# Side-chain recognition of a Clostridium head-tail connector protein by a minibinder

The target was a head-tail connector protein from Clostridium.

Target sequence: MELGELKPKLNIDYDDDDVDLQFYMDAAQAYIDKSVGEGYKTDDKLIKISELALQKLVSDMYNNKSAYISAQVKKDNIISTIFSLLGNATELVEE

Starting binder: SEEELEREILEELVELAGEAMRRNASRRSVEAFIRVAKLLREAEDEEASRILRKALRRRYERARDKVSPELRERVERALRESQ

The predicted pose of the binder on its target:
């Protein structure tokens, strides 16, 4: 997902925060891949939910002006549930 | 909006959890299904939550025969508690 795709989804049409937003996107994406591996990237449905997770993480970081992702994942039952499903990607794909 | 995003995520989670159980009712797939059921109890959009809880129950009912008796009890308890 590119920054230009993310900003409309967050209703952001101003450029002043682009550097912060790009940093949040990069940090969140790296955290997802480190946490659940990259196996989910072979399944379009799992890619879709991973992008929704990214959108939610960036939204939360932007609203809180914080990039402390591990704390956000622990506090957010929606995000942690998505991570559980993404981590199960080998079982979901191997059938 | 934040509410629209949450609803879209929950819709996808119901679909993914149901498909995983249908394909392979392993302990991990069942536990993910249970987490989705519990997550729906916490949803802020009560109308969306009610619709999705019915959808989740229907998906379980179609896969029930593939789920071990032990795991059935856990799933059914989670679905009952999310009403």
């Amino acid at each position: 997902m590119e920054l230009g795709e993310l900003k409309p989804k967050l209703n952001i049409d101003y450029d002043d925060d682009d550097v912060d937003l790009q940093f949040y996107m990069d940090a969140a994406q790296a955290y997802i891949d480190k946490s659940v591996g990259e196996g989910y990237k072979t399944d379009d449905k799992l890619i879709k939910i991973s992008e929704l997770a990214l959108q939610k993480l960036v939204s939360d970081m932007y609203n809180n002006k914080s990039a402390y992702i591990s704390a956000q994942v622990k506090k957010d039952n929606i995000i942690s549930t998505i991570f559980s499903l993404l981590g199960n990607a080998t079982e979901l794909v191997e059938e | 909006s934040e509410e629209e995003l949450e609803r879209e995520i929950l819709e996808e989670l119901v679909e993914l959890a149901g498909e995983a159980m249908r394909r392979n009712a392993s302990r991990r797939s069942v536990e993910a299904f249970i987490r989705v059921a519990k997550l729906l109890r916490e949803a802020e959009d009560e109308e969306a939550s009610r619709i999705l809880r019915k959808a989740l129950r229907r998906r379980y009912e179609r896969a029930r025969d593939k789920v071990s008796p032990e795991l059935r009890e856990r799933v059914e308890r989670a679905l009952r508690e999310s009403q």

All structures and binding outcomes here were computed, and none was measured by experiment.

## Step 1. E8L/L39Q

Binder E8, in helix 1, lay against target L52, while L39, in helix 2, rested on target N77, I78 and T81. The modelled interface deteriorated, and the starting binder remained the parent. L8 only grazed L52, and Q39 lost T81. Either mutation could have been responsible.

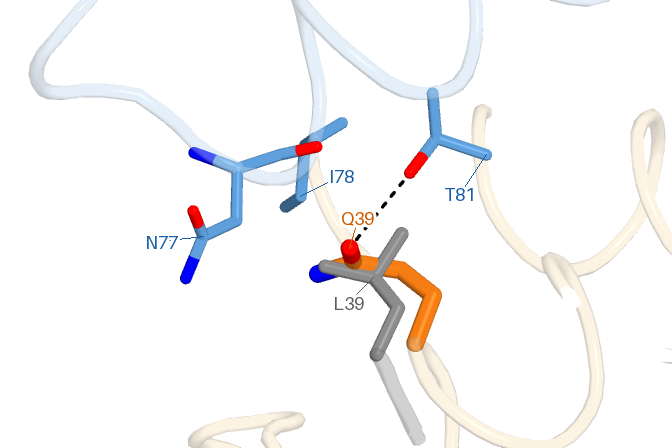
L39Q near target N77, I78 and T81, with the old side chain gray, the new one orange and target residues blue. These views use one predicted model apiece and draw its polar contacts as dashes; only those that persist from model to model count as bonds in the text.

## Step 2. A20L

Binder A20, in helix 1, touched target L92. Predicted affinity rose sharply, and this design became the parent. The leucine settled against target L85, N88 and A89, and binder L16 also gained L85. The larger nonpolar side chain probably filled space that alanine had left open.

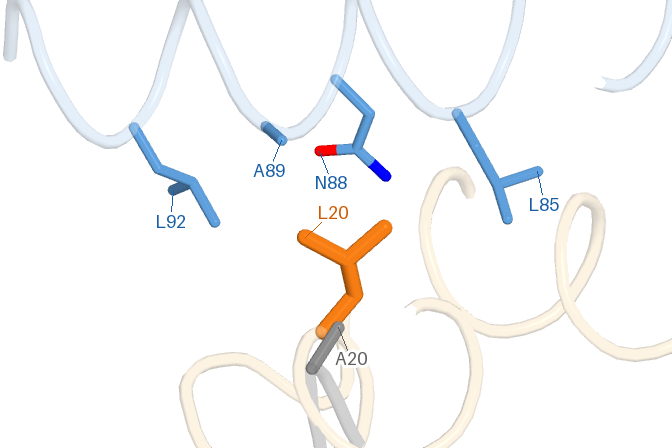
A20L with target L85, N88, A89 and L92.

## Step 3. R35S

In helix 2, binder R35 hydrogen-bonded to target S80 and S84 and leaned on T81. Predicted affinity held steady, and the parent was kept. Serine merely brushed T81, so the arginine's hydrogen bonds were apparently worth little, perhaps because water could replace them.

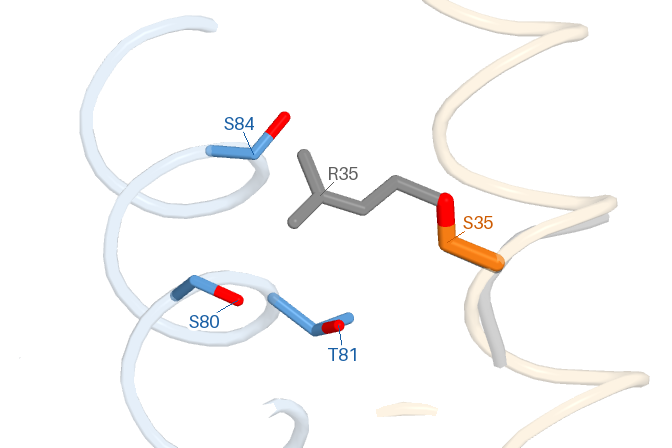
R35S with target S80, T81 and S84.

## Step 4. L16G/V36M

Binder L16, in helix 1, nestled among target L46, I49 and L85, and V36 met L85 from helix 2. The modelled interface deteriorated severely, and the pair was rejected. G16 hardly reached I49 and L85, while M36 had only a glancing contact with target T81. Glycine likely left a hydrophobic gap and loosened the helix, though the methionine may have shared the blame.

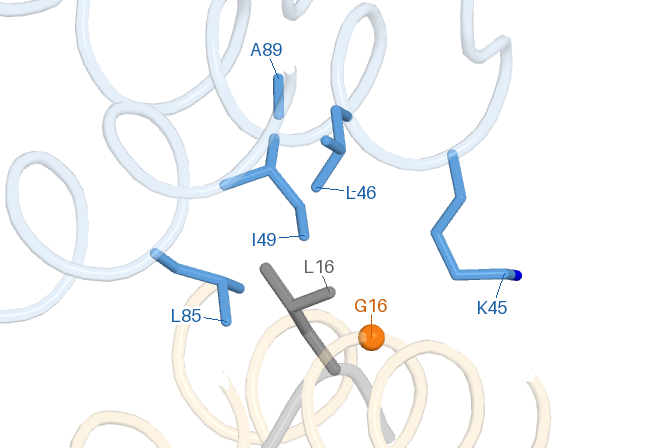
L16G with target K45, L46, I49, L85 and A89.

## Step 5. S29L

Binder S29, in helix 2, formed a hydrogen bond with target N88. Predicted affinity fell, so serine stayed. Leucine lay against target N88 and L92, but binder L20 lost N88 and V36 lost target L85. The added bulk may have disturbed neighbouring packing as well as removing a polar partner.

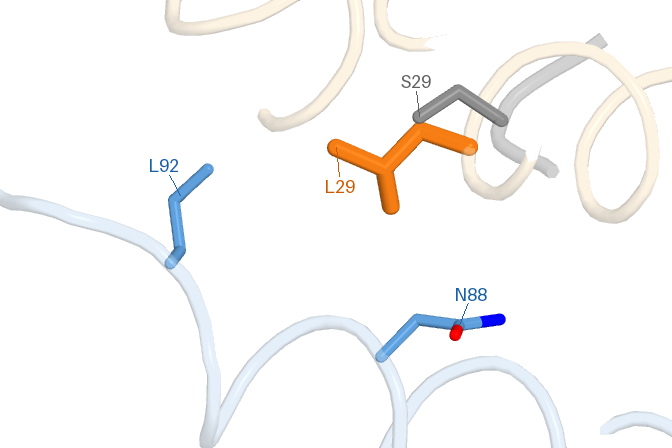
S29L with target N88 and L92.

## Step 6. I9V

Binder I9, in helix 1, sat among target L52, K56, I78 and I82. A steep fall in predicted affinity followed, and the parent stood. Valine kept the hydrophobic partners but no longer reached K56. So large a penalty for one carbon suggested a site that needed to be filled closely.

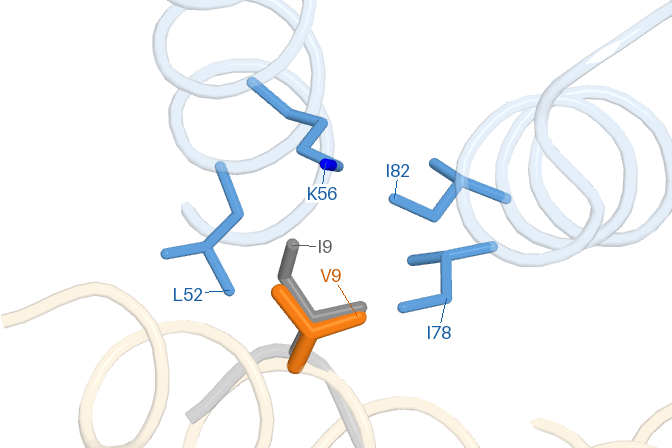
I9V with target L52, K56, I78 and I82.

## Step 7. E6D/N24R

Binder E6, in helix 1, touched target I78, and N24, in the following loop, skimmed target L92. The modelled interface improved, and both mutations entered the parent. D6 retained I78 and formed a salt bridge with target K56. R24 lay along L92 and paired with target E95. Charge complementarity at both ends of the helix was a plausible cause, but this step could not divide the credit.

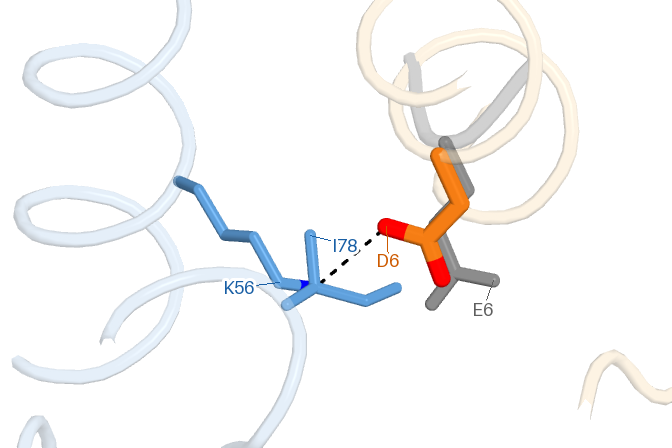
E6D with target K56 and I78.

## Step 8. L5T

Near the start of helix 1, binder L5 rested against target Q55 and K56. Predicted affinity dropped heavily, and the mutation was discarded. Threonine made only faint contact with Q55. It was probably too short to cover this surface, and its branching near the backbone is also less suited to a helix.

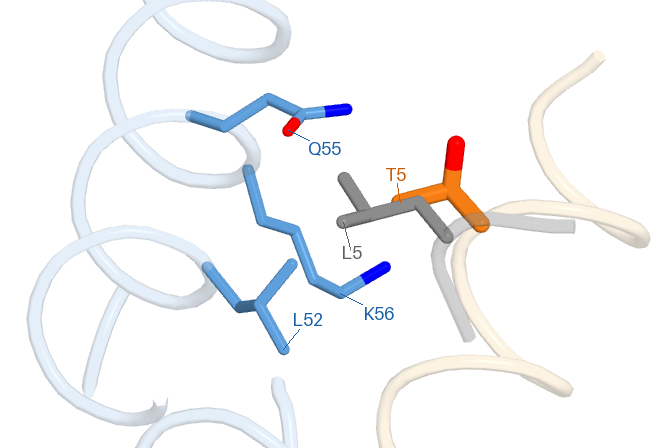
L5T with target L52, Q55 and K56.

## Step 9. R24E

The binder's loop residue R24 contacted target L92 and made a salt bridge with E95. The modelled interface deteriorated, leaving the parent in place. Glutamate lost the L92 contact and put a negative charge near E95, presumably turning attraction into repulsion.

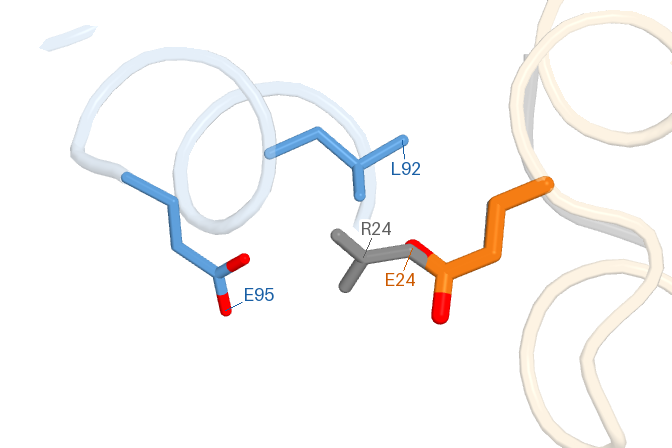
R24E with target L92 and E95.

## Step 10. R24G

This mutation removed the binder side chain that spanned target L92 and E95. Predicted affinity fell, and arginine was retained. Glycine made no lasting contact with the target. Since no opposing charge was introduced, the result suggested that arginine itself contributed, although a more flexible loop could also have mattered.

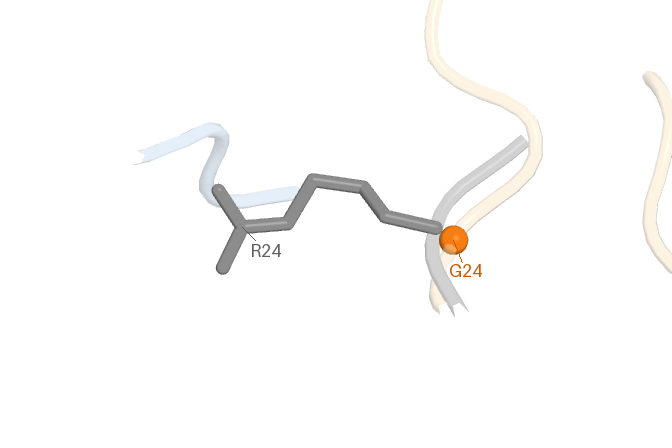
R24G, with the old binder laid onto the new pose and no target residue close enough to be drawn.

## Step 11. L20M

In the current parent, binder L20 lay against target N88 and A89. The modelled interface deteriorated, and the mutation was dropped. Methionine contacted target L92 instead, and binder L13 lost target T81 and L85. The flexible, unbranched chain seemed to fit this patch less snugly than leucine.

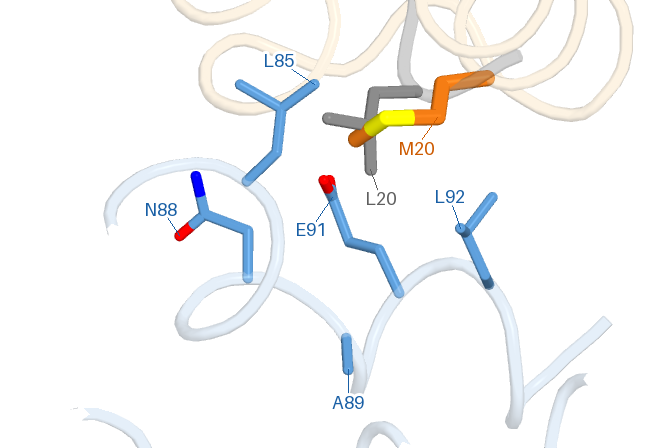
L20M with target L85, N88, A89, E91 and L92.

## Step 12. A32N

Binder A32, in helix 2, touched target L85. Predicted affinity rose, and N32 was carried forward. Asparagine kept L85, fitted against target S84 and hydrogen-bonded to both S84 and N88, while binder L20 regained L85. Its short amide apparently suited the polar residues bordering this hydrophobic patch.

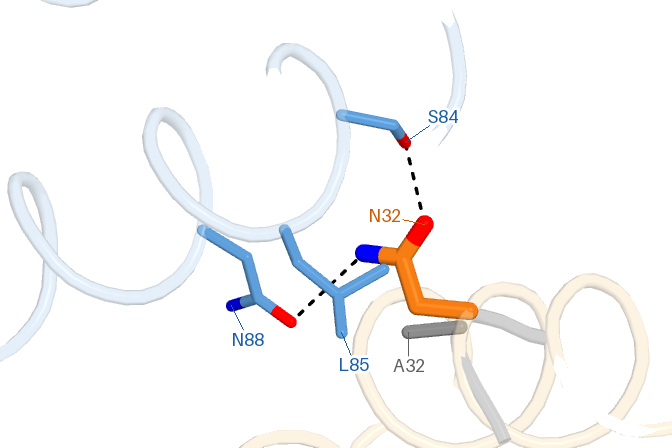
A32N with target S84, L85 and N88.

## Step 13. E2D/E42S

Binder E2, in helix 1, sat near the like charge of target D60, and E42, in helix 2, hydrogen-bonded to target N77. The modelled interface was essentially unchanged, as was the parent. D2 just grazed target S59, and S42 had no persistent partner. Either both positions mattered little, or relief of repulsion offset the lost hydrogen bond.

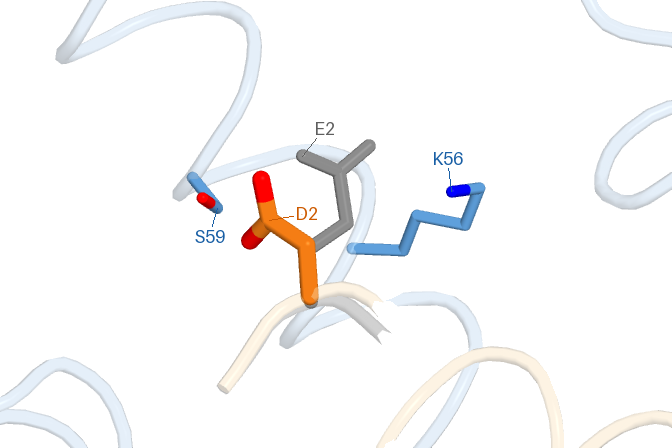
E2D with target K56 and S59.

## Step 14. L20M

This mutation was revisited with N32 present and binder L20 touching target L85, N88 and A89. Predicted affinity fell again, so leucine remained. Methionine held only L85, binder L16 lost that residue, and N32 lost its hydrogen bond to N88. A loss in both backgrounds suggested that shape mattered here in addition to hydrophobicity.

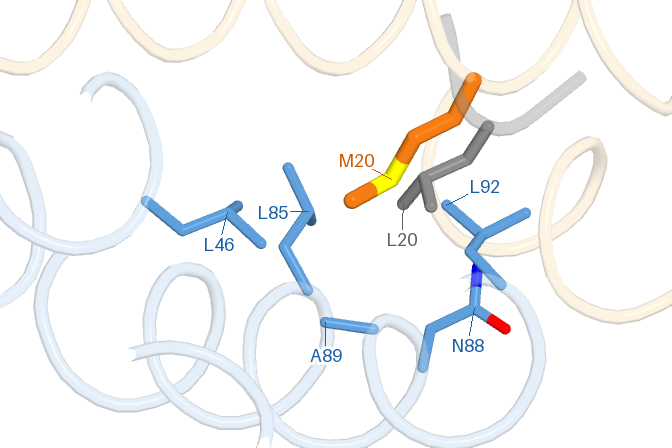
L20M with target L46, L85, N88, A89 and L92.

## Step 15. L5P/L39V

Binder L5 covered target L52, Q55 and K56, and L39 covered target N77, I78 and T81. The modelled interface deteriorated, and neither mutation was kept. P5 made no stable target contact, and V39 lost I78. Proline was the likelier cause, given its short reach, its tendency to disrupt helices and the earlier result with threonine, but it was not isolated.

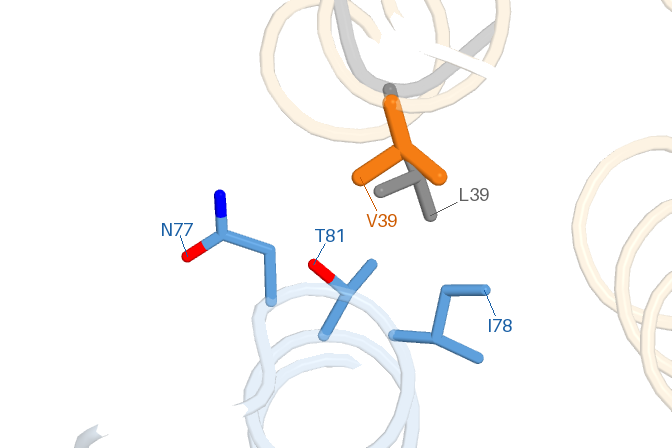
L39V with target N77, I78 and T81.

## Step 16. L20I/R35S

Binder L20 met target L85, N88 and A89, while R35 hydrogen-bonded to target S80 and T81 and lay against T81 and S84. Predicted affinity scarcely moved, and the parent stood. Isoleucine preserved leucine's contacts and added target L92, whereas S35 only skimmed T81. Since R35S alone had been neutral earlier, isoleucine appeared to be an acceptable branched substitute.

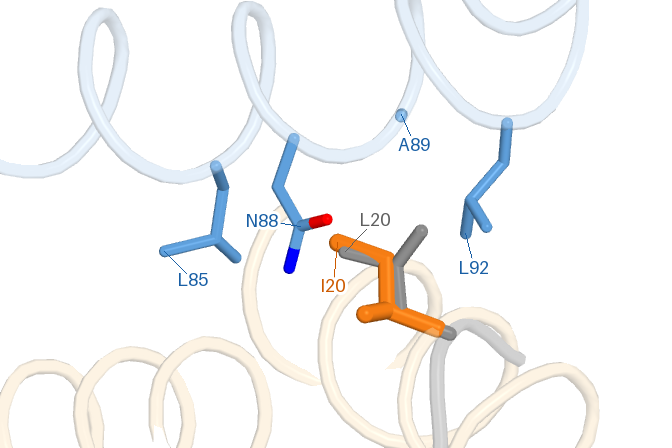
L20I with target L85, N88, A89 and L92.

## Step 17. L5R

Binder L5 lay across target L52, Q55 and K56. The modelled interface stayed about level, and leucine was retained. Arginine rested on Q55 and hydrogen-bonded to it and to the backbone of target K9. These bonds may have compensated for lost packing, suggesting that reach mattered more here than strictly nonpolar character.

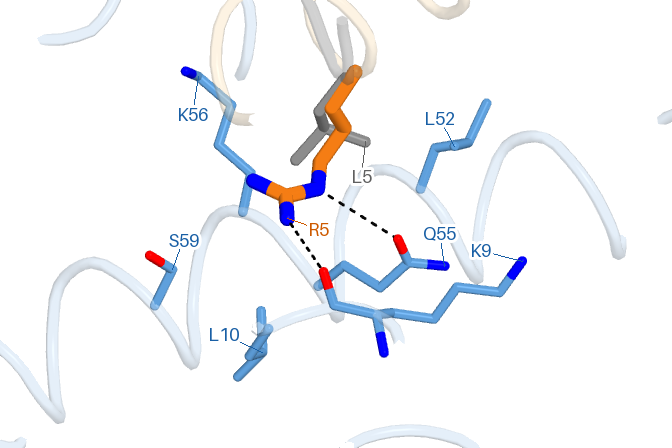
L5R with target K9, L10, L52, Q55, K56 and S59.

## Step 18. R35N

Binder R35 hydrogen-bonded to target S80 and T81 and also touched S84. There was no appreciable change in predicted affinity, and the mutation was not adopted. Asparagine kept only a slight contact with T81, again implying that the arginine's bonds were dispensable.

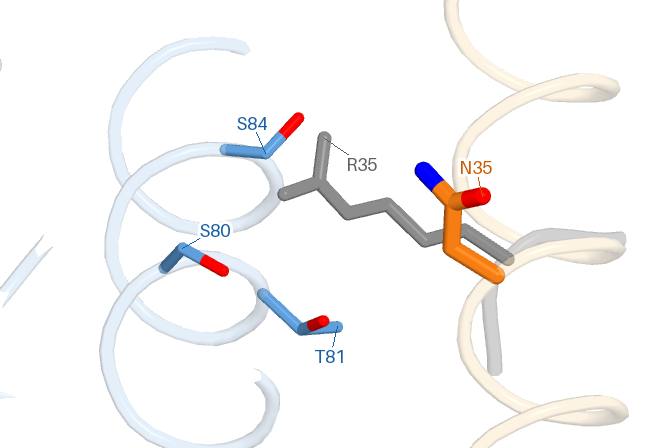
R35N with target S80, T81 and S84.

## Step 19. R35M/L39V

Binder R35 engaged target S80, T81 and S84, and L39, a turn further along, touched target N77, I78 and T81. The modelled interface remained comparable, so the parent was kept. M35 lay against T81 and S84 without hydrogen bonds, and V39 held N77 and I78. Tolerance of valine here pointed further toward proline as the cause of the loss in step 15.

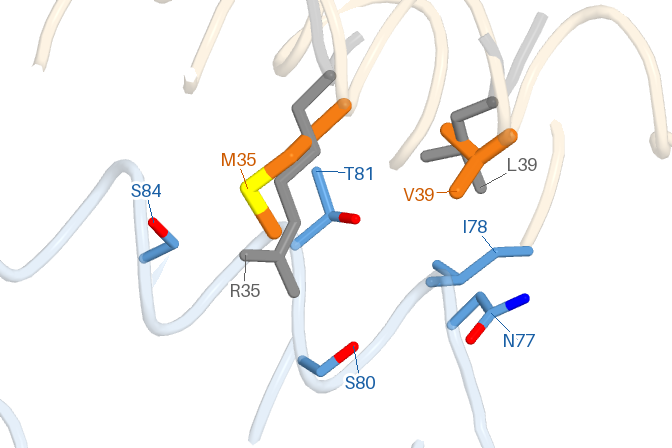
R35M/L39V with target N77, I78, S80, T81 and S84.

## The resulting binder

The best design came from step 12 and carried E6D/A20L/N24R/A32N. Its interface was confidently modelled, and its predicted affinity was far above that of the starting binder.

Final sequence: SEEELDREILEELVELAGELMRRRASRRSVENFIRVAKLLREAEDEEASRILRKALRRRYERARDKVSPELRERVERALRESQ

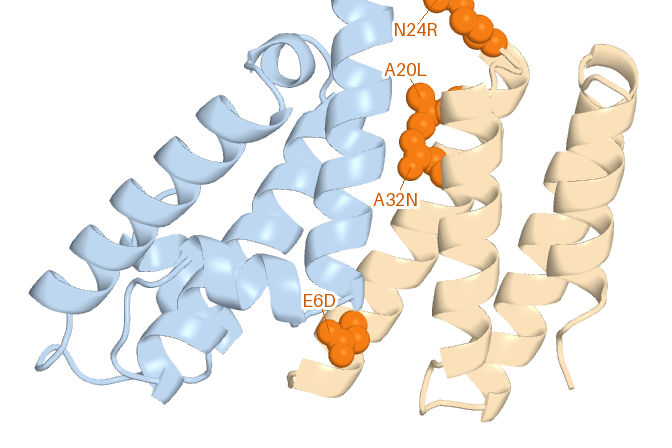
The final complex, with the target pale blue, the binder pale orange and side chains that differ from the start as orange spheres.

## What the predictions favored

The predictions favored a closely fitted nonpolar stripe on binder helix 1, formed by L5, I9, L13, L16 and L20, against a target surface that included L46, I49, L52, I78, I82 and L85. Binder position 9 preferred isoleucine to valine. Position 20 suited leucine, or apparently isoleucine, better than alanine or methionine. Position 5 needed reach, which leucine or arginine supplied. L13 was never varied, and L16 was changed only in a pair.

Around this stripe, the models favored complementary polar groups on the binder: asparagine at 32 for target S84 and N88, and arginine at 24 for target L92 and E95. Binder D6 paired with target K56, though its separate value was unresolved. Binder position 35 accepted varied side chains despite its hydrogen bonds, and positions 2, 39 and 42 tolerated some changes made in pairs.

The predictions argued against shortening the side chains of the stripe, introducing glycine or proline into it, placing an acid or glycine at binder position 24, and replacing the small polar S29 with a bulky leucine.